# Side-chain swaps in a minibinder against the TPR protein YrrB

Target, the bacterial TPR repeat-containing protein YrrB: MDKNKQAIAYMQDNKFEEAAALFTEVIEEQPNDPVGYINFGNLLLHVNDQERAQRFFEKAIELDEKAATAYYGLGNLYVEQANYGKAQFNYQKAIELGLEEADVYYMLGMTFLQQEHDKLALPYLLRAAELAPDDEEILFQYGLALAQSDHISDAGSVFDKVIRLNEAHSDAHYNLGVIALFEDKINKGLEHFDRALEAQPDHVLAQNGKKNAEQLLSEM

Starting design, a 68-residue minibinder: MPEARRLIAAGRAQVAKLRRGIEPGDILALARLIMKMMAARRRTDSEEDKRQIDEVILEFIRLFLYKG

A model of the two together, with the target as the first chain:
Amino acid sequence: MDKNKQAIAYMQDNKFEEAAALFTEVIEEQPNDPVGYINFGNLLLHVNDQERAQRFFEKAIELDEKAATAYYGLGNLYVEQANYGKAQFNYQKAIELGLEEADVYYMLGMTFLQQEHDKLALPYLLRAAELAPDDEEILFQYGLALAQSDHISDAGSVFDKVIRLNEAHSDAHYNLGVIALFEDKINKGLEHFDRALEAQPDHVLAQNGKKNAEQLLSEM
Amino acid sequence: MPEARRLIAAGRAQVAKLRRGIEPGDILALARLIMKMMAARRRTDSEEDKRQIDEVILEFIRLFLYKG
């Protein structure tokens, strides 16, 4: 039985103590294999034990300086610390070492968004969207980065794709409603706010958008 | 002072205010201002005034988008 796979299954079932016990066994049986340290580091980061998580990822890199997933783990750790410079360095290192996956590009792009460097985020979020074209979260954040970079028409197209993948995506409907409202398409905006509220009745921003759209119509 | 220029100035002041913090009463004042700016956009012959009105409206869009 692969103890790494079973420990990961325990993590997915929120059985963190059982997962930790199995990762400890993996490390004891194979102390020079970076995989156990990387997996335990990910568990520790998930339970917000950042200090030990860092030491486990660094041990993995000490054992294998080309362990791309350990650098990805450090990237995620530095995002939790809001150290976006170190996060970016580690994500870029993971990509250089061959970890060219949608999630890595997405997280790298998100570090630029967190620093309000929206234009710098665009190439990474685009690449993530190309690698995972049906990932609603990636598409939503890419659409938002486009809007924040003055590419409103392109943002609208991306949010439309989010809606086609998930007709009940309340935040994408809200953003489409905002765009439509300010493009003088007030009825289309109201339709989107209604769809957002149908999916999420307590969506405060959509409630306000609906009120504003209705008032604009009544004053015409 | 032409109507469009006064509304552009009011819009920019409102953008600056909203960047410092959005309060519940700001939403109604904004809706009224946007209506006046859109009407002024329709009435003006100045392409520069139209562009500046669009710029201010774009800033409002960016302030109100849900950012996750």
């Amino acid at each position: 039985m692969d103890k790494n796979k079973q420990a990961i299954a325990y993590m997915q079932d929120n059985k963190f103590e059982e997962a930790a016990a199995l990762f400890t066994e993996v490390i004891e049986e194979q102390p020079n294999d970076p995989v156990g340290y990387i997996n335990f580091g990910n568990l520790l980061l998930h339970v917000n034990d950042q200090e030990r998580a860092q030491r486990f990822f660094e041990k993995a890199i000490e054992l294998d300086e080309k362990a791309a997933t350990a650098y990805y783990g450090l990237g995620n750790l530095y995002v939790e610390q809001a150290n976006y410079g170190k996060a970016q360095f580690n994500y870029q290192k993971a990509i250089e070492l061959g970890l060219e996956e949608a999630d890595v590009y997405y997280m790298l792009g998100m570090t630029f968004l967190q620093q309000e460097h929206d234009k710098l985020a665009l190439p990474y979020l685009l690449r993530a969207a190309e690698l995972a074209p049906d990932d609603e979260e990636i598409l939503f954040q890419y659409g938002l980065a486009l809007a924040q970079s003055d590419h409103i028409s392109d943002a609208g197209s991306v949010f439309d794709k989010v809606i086609r993948l998930n007709e009940a995506h309340s935040d994408a409907h809200y953003n489409l409603g905002v765009i439509a409202l300010f493009e003088d398409k007030i009825n289309k905006g109201l339709e989107h706010f209604d769809r957002a509220l149908e999916a999420q009745p307590d969506h405060v921003l959509a409630q306000n958008g609906k009120k504003n759209a209705e008032q604009l119509l009544s004053e015409m | 002072m032409p109507e469009a220029r006064r509304l552009i100035a009011a819009g920019r002041a409102q953008v600056a205010k909203l960047r410092r913090g959005i309060e519940p009463g700001d939403i109604l004042a904004l809706a009224r201002l946007i209506m006046k700016m859109m009407a002024a956009r329709r009435r003006t012959d100045s392409e520069e005034d139209k562009r500046q009105i669009d710029e201010v409206i774009l800033e409002f869009i960016r302030l109100f988008l849900y950012k996750g």

The site on YrrB is mostly helical. Ile152, Val178, Ile179, Leu181, Phe182 and Leu216 provide nonpolar surface. Gln148, Tyr174, Asn175 and Asn212 offer hydrogen bonds, while Asp150, Asp171, Glu183, Asp184 and Glu219 add negative charge. Throughout, residues numbered up to 68 are the binder's, and those numbered 140 or above are the target's.

All structures and binding effects described here are computed predictions, and none has been measured. Each variant is made from, and compared with, the best design so far, called the template.

## Glutamine in place of Ile27, lysine in place of Arg62

Glutamine in place of Ile27 and lysine in place of Arg62 are together predicted to be helpful, and this variant becomes the template. The starting design cannot be placed reliably on YrrB, whereas the variant can. Gln27, in the binder's second helix, rests against target Leu181 and Phe182 and hydrogen-bonds to Asn212. Lys62, in the third helix, contacts Ala147 and Gln148, makes a backbone hydrogen bond with Gln148, and forms a salt bridge with Asp150. Both residues suit their polar neighbors, but their contributions cannot be separated.

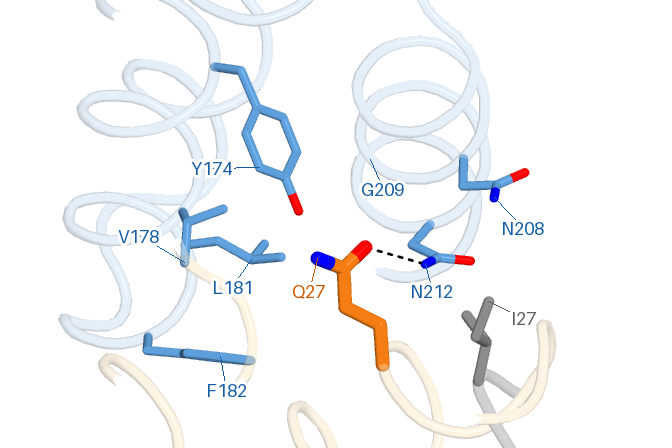
Glutamine in place of Ile27 near target Leu181, Phe182 and Asn212, with the old side chain gray, the new one orange and target residues blue. In every panel, a dashed line is a polar contact in that particular model; a bond that most other predictions lack is treated as absent in the text.

## Leucine in place of Ile61

With leucine in place of Ile61, predicted binding is reduced, so the template keeps isoleucine. This third-helix residue lies against target Ile152 and Phe182. Leucine retains both and adds Ile179, but the second helix's contacts change: Gln27 leaves Leu181, Phe182 and Asn212 to hydrogen-bond with Asn208, and Ala31 meets Asn212. Leucine's different branching may alter how the whole binder sits.

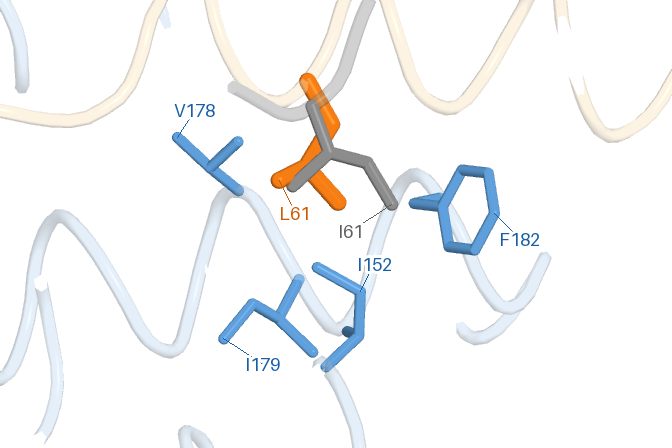
Leucine in place of Ile61, with target Ile152, Val178, Ile179 and Phe182.

## Phenylalanine in place of Leu65

Phenylalanine in place of Leu65 is computed to be unfavorable and is not kept. Leu65, in the loop after the third helix, nestles against target Asn175 and Val178. The variant has no dependable bound arrangement, so its contacts are unknown. A larger, rigid ring may fit this spot less readily than leucine.

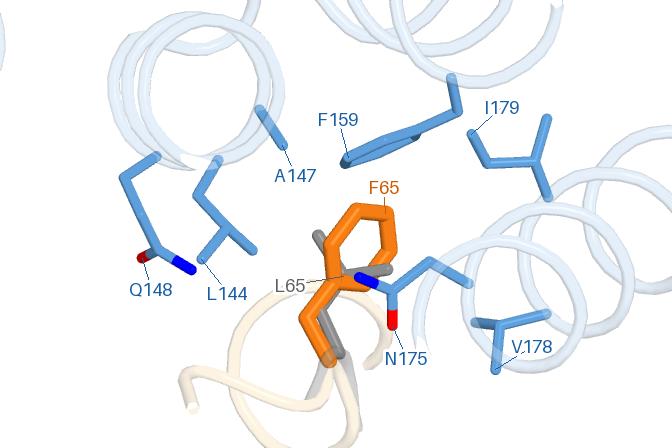
Phenylalanine in place of Leu65, with target Leu144, Phe159, Asn175 and Val178.

## Methionine in place of Ile34, phenylalanine in place of Leu65

Combining methionine in place of Ile34 with phenylalanine in place of Leu65 is predicted to be very damaging, and the template stands. Ile34, in the second helix, contacts target Phe182, while Leu65 meets Asn175 and Val178. The setback exceeds that of Phe65 alone, suggesting that the longer methionine adds a cost. The binder's placement is again uncertain, so contacts cannot show why.

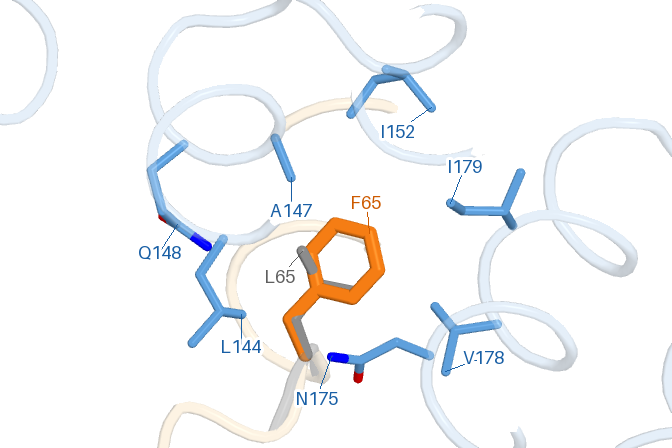
Phenylalanine in place of Leu65 in the double variant, with target Ala147, Asn175 and Val178.

## Phenylalanine in place of Met38

Predicted binding is essentially unchanged by phenylalanine in place of Met38, and the template retains methionine. From the second helix, Met38 lies alongside target Glu183 and Asp184. The ring keeps these neighbors and also reaches Phe182, while Gln27 loses its own contact with Phe182. Extra aromatic surface appears to offer little beside this acidic pair.

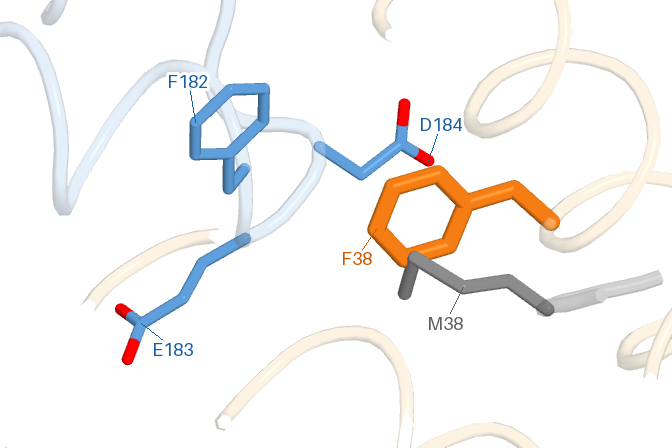
Phenylalanine in place of Met38, with target Phe182, Glu183 and Asp184.

## Serine in place of Gln27, glutamate in place of Arg32, methionine in place of Leu58

Serine in place of Gln27, glutamate in place of Arg32 and methionine in place of Leu58 are jointly predicted to be tolerated, without enough change to replace the template. Ser27 only grazes target Asn212, giving up glutamine's hydrogen bond and nonpolar contacts. Glu32, in the second helix, turns a salt bridge with Glu219 into a meeting of like charges. Met58, in the third, keeps leucine's contact with Ile152 and adds Asp150.

Elsewhere, binder Arg42 gains a salt bridge with Asp184, Met35 reaches Leu216, Met38 trades Glu183 for Phe182, and Leu28 leaves Asn212 and Leu216. The gains may offset the losses.

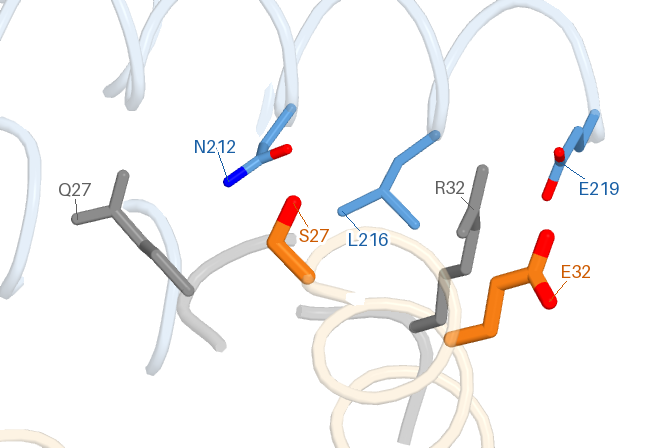
Serine in place of Gln27 and glutamate in place of Arg32 near target Asn212, Leu216 and Glu219, with the old binder overlaid on the new pose.

## Threonine in place of Leu58

Threonine in place of Leu58 is predicted to be advantageous and enters the template. Leucine contacts target Ile152, whereas threonine touches both Ile152 and Asp150. Nearby, Lys62 loses contact with Ala147. A small side chain bearing both a methyl and a hydroxyl plausibly suits this boundary between nonpolar and charged surface.

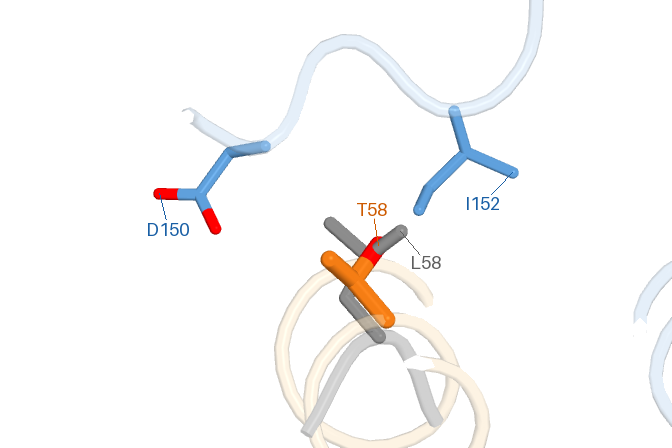
Threonine in place of Leu58, with target Asp150 and Ile152.

## Phenylalanine in place of Leu65, alongside Thr58

On the Thr58 template, phenylalanine in place of Leu65 is computed to be strongly unfavorable, and leucine stays. Here Leu65 contacts target Leu144, Asn175 and Val178. The ring loses Leu144, keeps the other two, and reaches Ala147, Phe159 and Ile179. Lys62 regains Ala147, while Gln27 loses Phe182. The wider contact does not itself explain the outcome, but every variant carrying Phe65 fares poorly, consistent with a ring too bulky to sit comfortably.

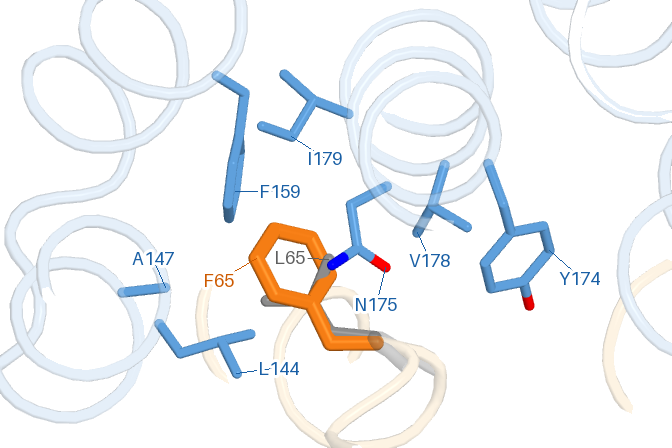
Phenylalanine in place of Leu65, with target Ala147, Phe159, Asn175, Val178 and Ile179.

## Tyrosine in place of Thr58, threonine in place of Tyr66

The pairing of tyrosine in place of Thr58 and threonine in place of Tyr66 is predicted to be harmful, and neither is carried forward. Tyr58 keeps target Ile152 but loses Asp150. In the binder's terminal loop, Thr66 preserves the contacts with Asp171 and Tyr174 and the backbone hydrogen bond to Asn175, but no longer reaches Leu205. Either loss could matter, even though Lys62 gains Ala147 and Lys67 gains a backbone hydrogen bond to Gln141.

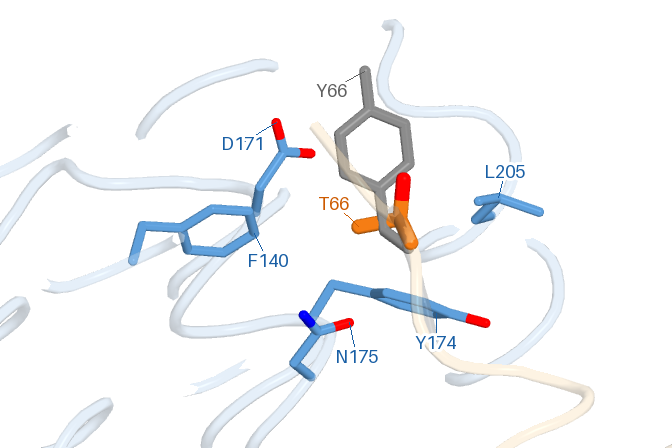
Threonine in place of Tyr66, with target Asp171, Tyr174, Asn175 and Leu205.

## Serine in place of Leu30

With serine in place of Leu30, predicted binding is greatly improved, and the variant becomes the template. Both side chains, in the second helix, only brush target Phe182. Neighboring Ala31, however, gains Phe182 and gives up Leu216. A smaller residue may let the helix settle against the aromatic ring, although these modest contact changes do not fully explain so large an effect.

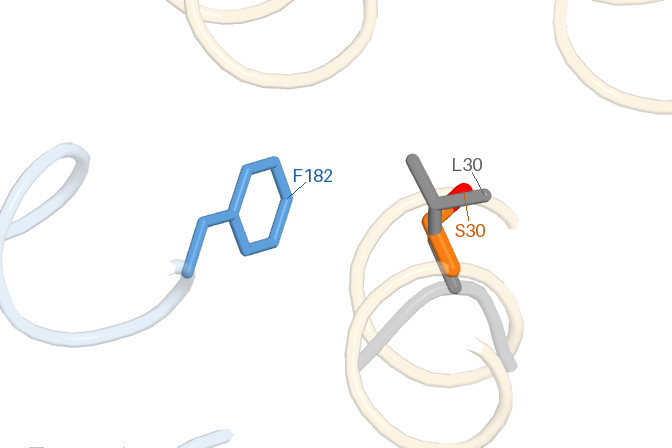
Serine in place of Leu30, with target Phe182.

## Valine in place of Ile61

Valine in place of Ile61 is predicted to be harmless but brings no clear gain, so the template is unchanged. Valine keeps the contacts with target Ile152 and Phe182, and Gln27 gains a hydrogen bond to Tyr174. Isoleucine and valine both branch at the beta carbon, unlike leucine, which suggests that shape matters more than size here.

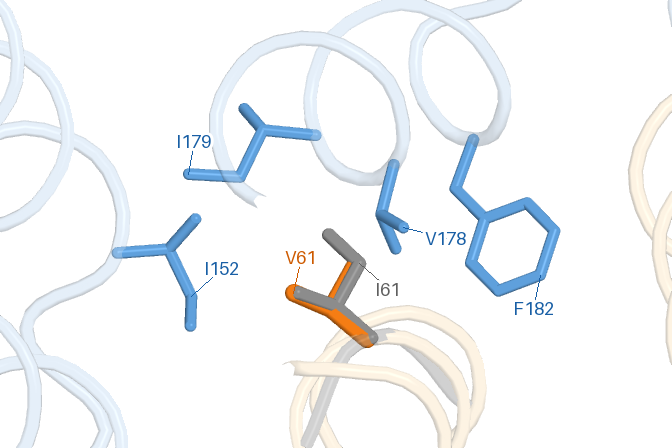
Valine in place of Ile61, with target Ile152, Val178, Ile179 and Phe182.

## Lysine in place of Met38, arginine in place of Thr58

Lysine in place of Met38 and arginine in place of Thr58 leave predicted binding about the same, and neither is adopted. Lys38 lies against target Glu183 and Asp184 as methionine does, without forming a salt bridge. Arg58 keeps Asp150 and Ile152 and does form one, with Asp150. Lys62 also gains Ala147, and Leu65 gains Leu144. The added positive charge may earn little because these acidic groups are already well served by water or, for Asp150, by Lys62.

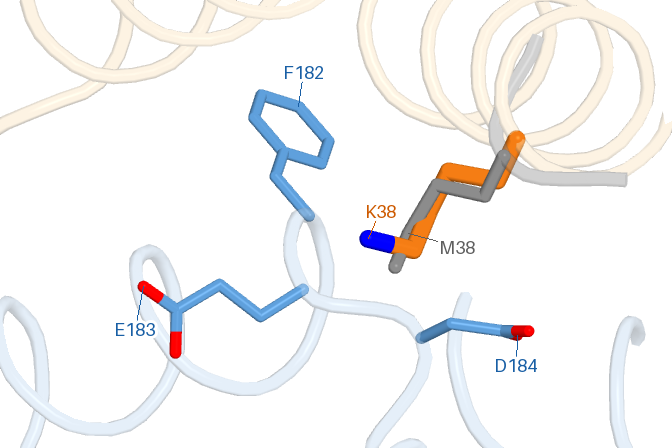
Lysine in place of Met38, with target Phe182, Glu183 and Asp184.

## Proline in place of Phe60, arginine in place of Lys62

A variant with proline in place of Phe60 and arginine in place of Lys62 is predicted to be severely damaging and is set aside. Pro60 still touches target Phe182, as phenylalanine does. Arg62 stays against Gln148, with a backbone hydrogen bond, but lacks lysine's salt bridge to Asp150. Thr58 now hydrogen-bonds to Asp150 instead of resting on it, and Glu59 is no longer near that like charge. Proline probably disturbs the third helix, and the lost salt bridge may also count, but neither swap is tested alone.

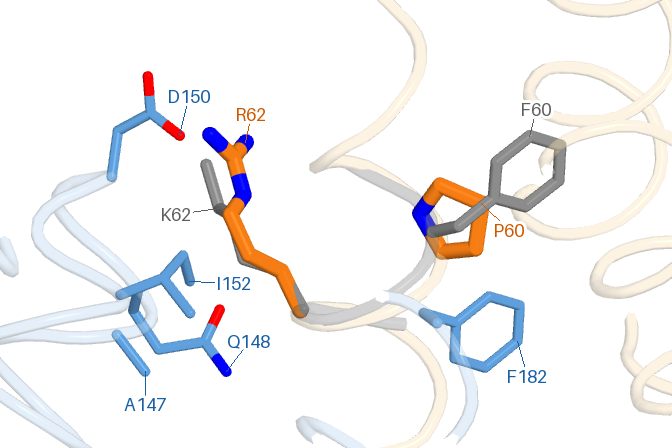
Proline in place of Phe60 and arginine in place of Lys62, with target Gln148, Asp150 and Phe182.

## Phenylalanine in place of Arg32

Phenylalanine in place of Arg32 reduces predicted binding, so arginine remains. The salt bridge with target Glu219 gives way to ring contacts with Leu216 and Glu219. Ala31 gains Leu216, Met35 gains Met220, and Met38 loses Asp184. The missing bridge may not be the whole cause, since the variant containing Glu32 is tolerated, albeit with other swaps. This position may simply prefer a polar side chain.

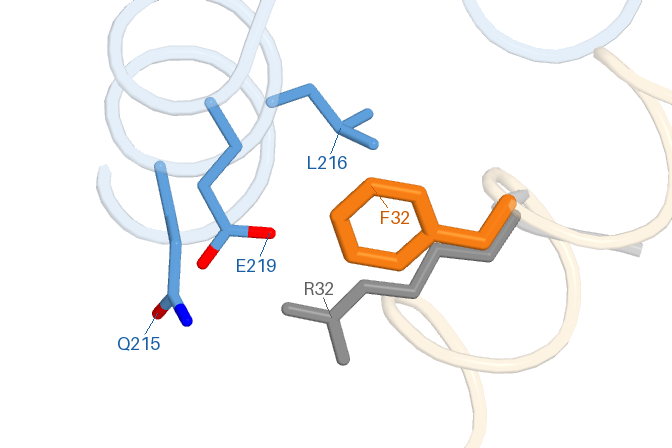
Phenylalanine in place of Arg32, with target Gln215, Leu216 and Glu219.

## Serine in place of Met1, alanine in place of Ile34, leucine in place of Met38

Serine in place of Met1, alanine in place of Ile34 and leucine in place of Met38 are together computed to be favorable, and all three join the template. Position 1 has no lasting target contact in either form. Ala34 still meets target Phe182, and Leu38 still lies against Glu183 and Asp184. Ser30 and Ile57 now also rest on Phe182, and Gln27 gains a hydrogen bond to Tyr174. Less bulk at position 34 might let both helices close around the ring, though no single swap can be credited.

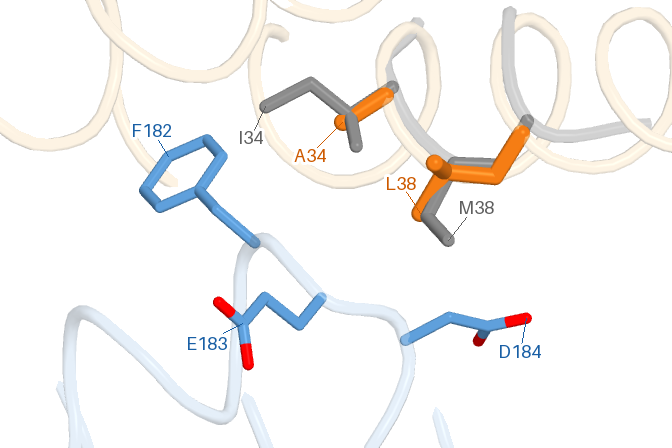
Alanine in place of Ile34 and leucine in place of Met38, with target Phe182, Glu183 and Asp184.

## Methionine in place of Gln27

Methionine in place of Gln27 is computed to be neutral, and the template keeps glutamine. Methionine forgoes the hydrogen bonds to target Tyr174 and Asn212 but lies against Leu181, Phe182 and Asn212. Nonpolar contact from a side chain of similar length apparently compensates.

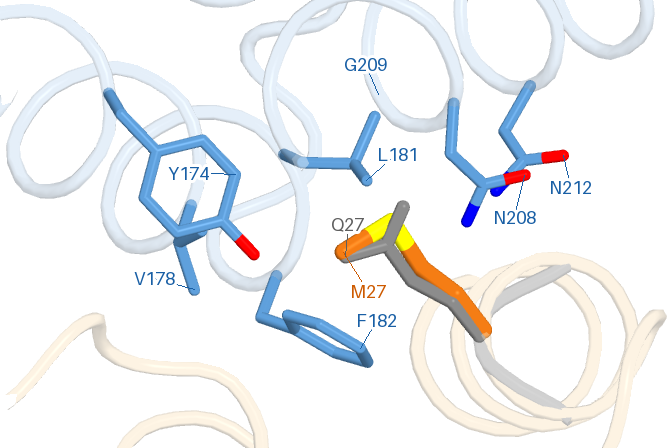
Methionine in place of Gln27, with target Tyr174, Leu181, Phe182 and Asn212.

## Valine in place of Ala31

With valine in place of Ala31, predicted binding is effectively unchanged, and alanine stays. Valine keeps target Leu181 and Phe182 and adds Leu216, but Gln27 loses Leu181 and Phe182. Contact with Asp184 passes from Leu38 to Met35. The added bulk seems only to redistribute contacts along the second helix.

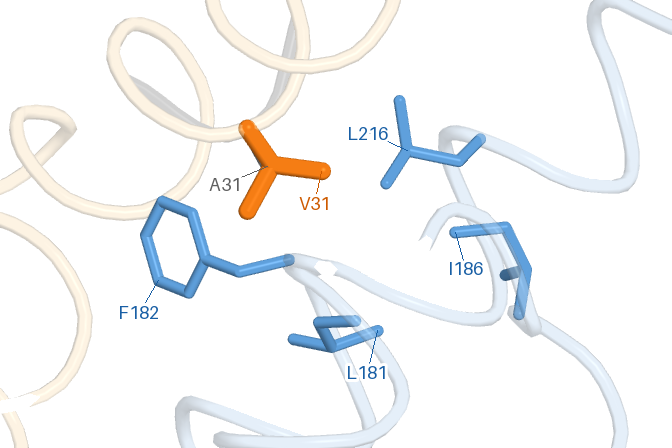
Valine in place of Ala31, with target Leu181, Phe182 and Leu216.

## The final design and what YrrB wants from a binder

The best design overall carries Ser1, Gln27, Ser30, Ala34, Leu38, Thr58 and Lys62. Its predicted binding is far better than that of the starting design, and its interface is modelled with confidence.

Final sequence: SPEARRLIAAGRAQVAKLRRGIEPGDQLASARLAMKMLAARRRTDSEEDKRQIDEVITEFIKLFLYKG

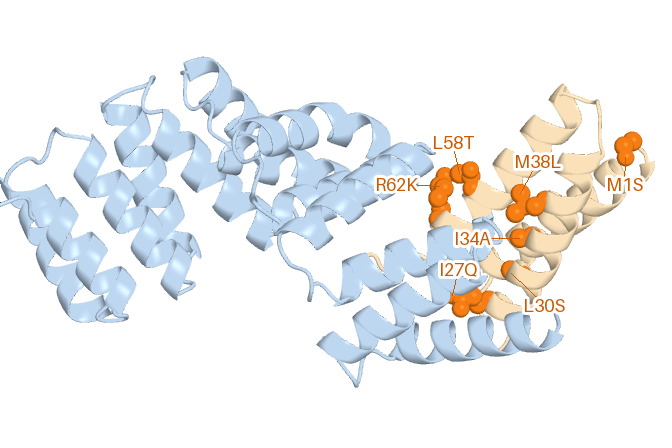
The whole final complex, with the target pale blue, the binder pale orange and the side chains that differ from the start as orange spheres.

The predictions favor a binder that surrounds target Phe182, using positions 27, 30, 31 and 34 of the second helix and Ile57, Phe60, Ile61 and Phe64 of the third. Small residues suit the second helix's side: serine at 30 has the clearest support, alanine at 34 belongs to a favorable combination, and alanine or valine serves at 31. Position 27 accepts glutamine or methionine, while position 61 prefers beta-branched isoleucine or valine.

Around this center, the models favor threonine at 58 and lysine at 62 beside target Asp150, although lysine is never tested alone. They also favor a polar residue such as arginine at 32 near Glu219, leucine at 65 against Asn175 and Val178, and keeping Tyr66 within reach of Leu205. Position 38 is permissive.

The predictions argue against phenylalanine at 65 or 32, leucine at 61 and, on evidence from combined swaps, methionine at 34 and proline within the third helix. At this site, a well-fitting shape appears to do more for predicted binding than extra bulk or charge.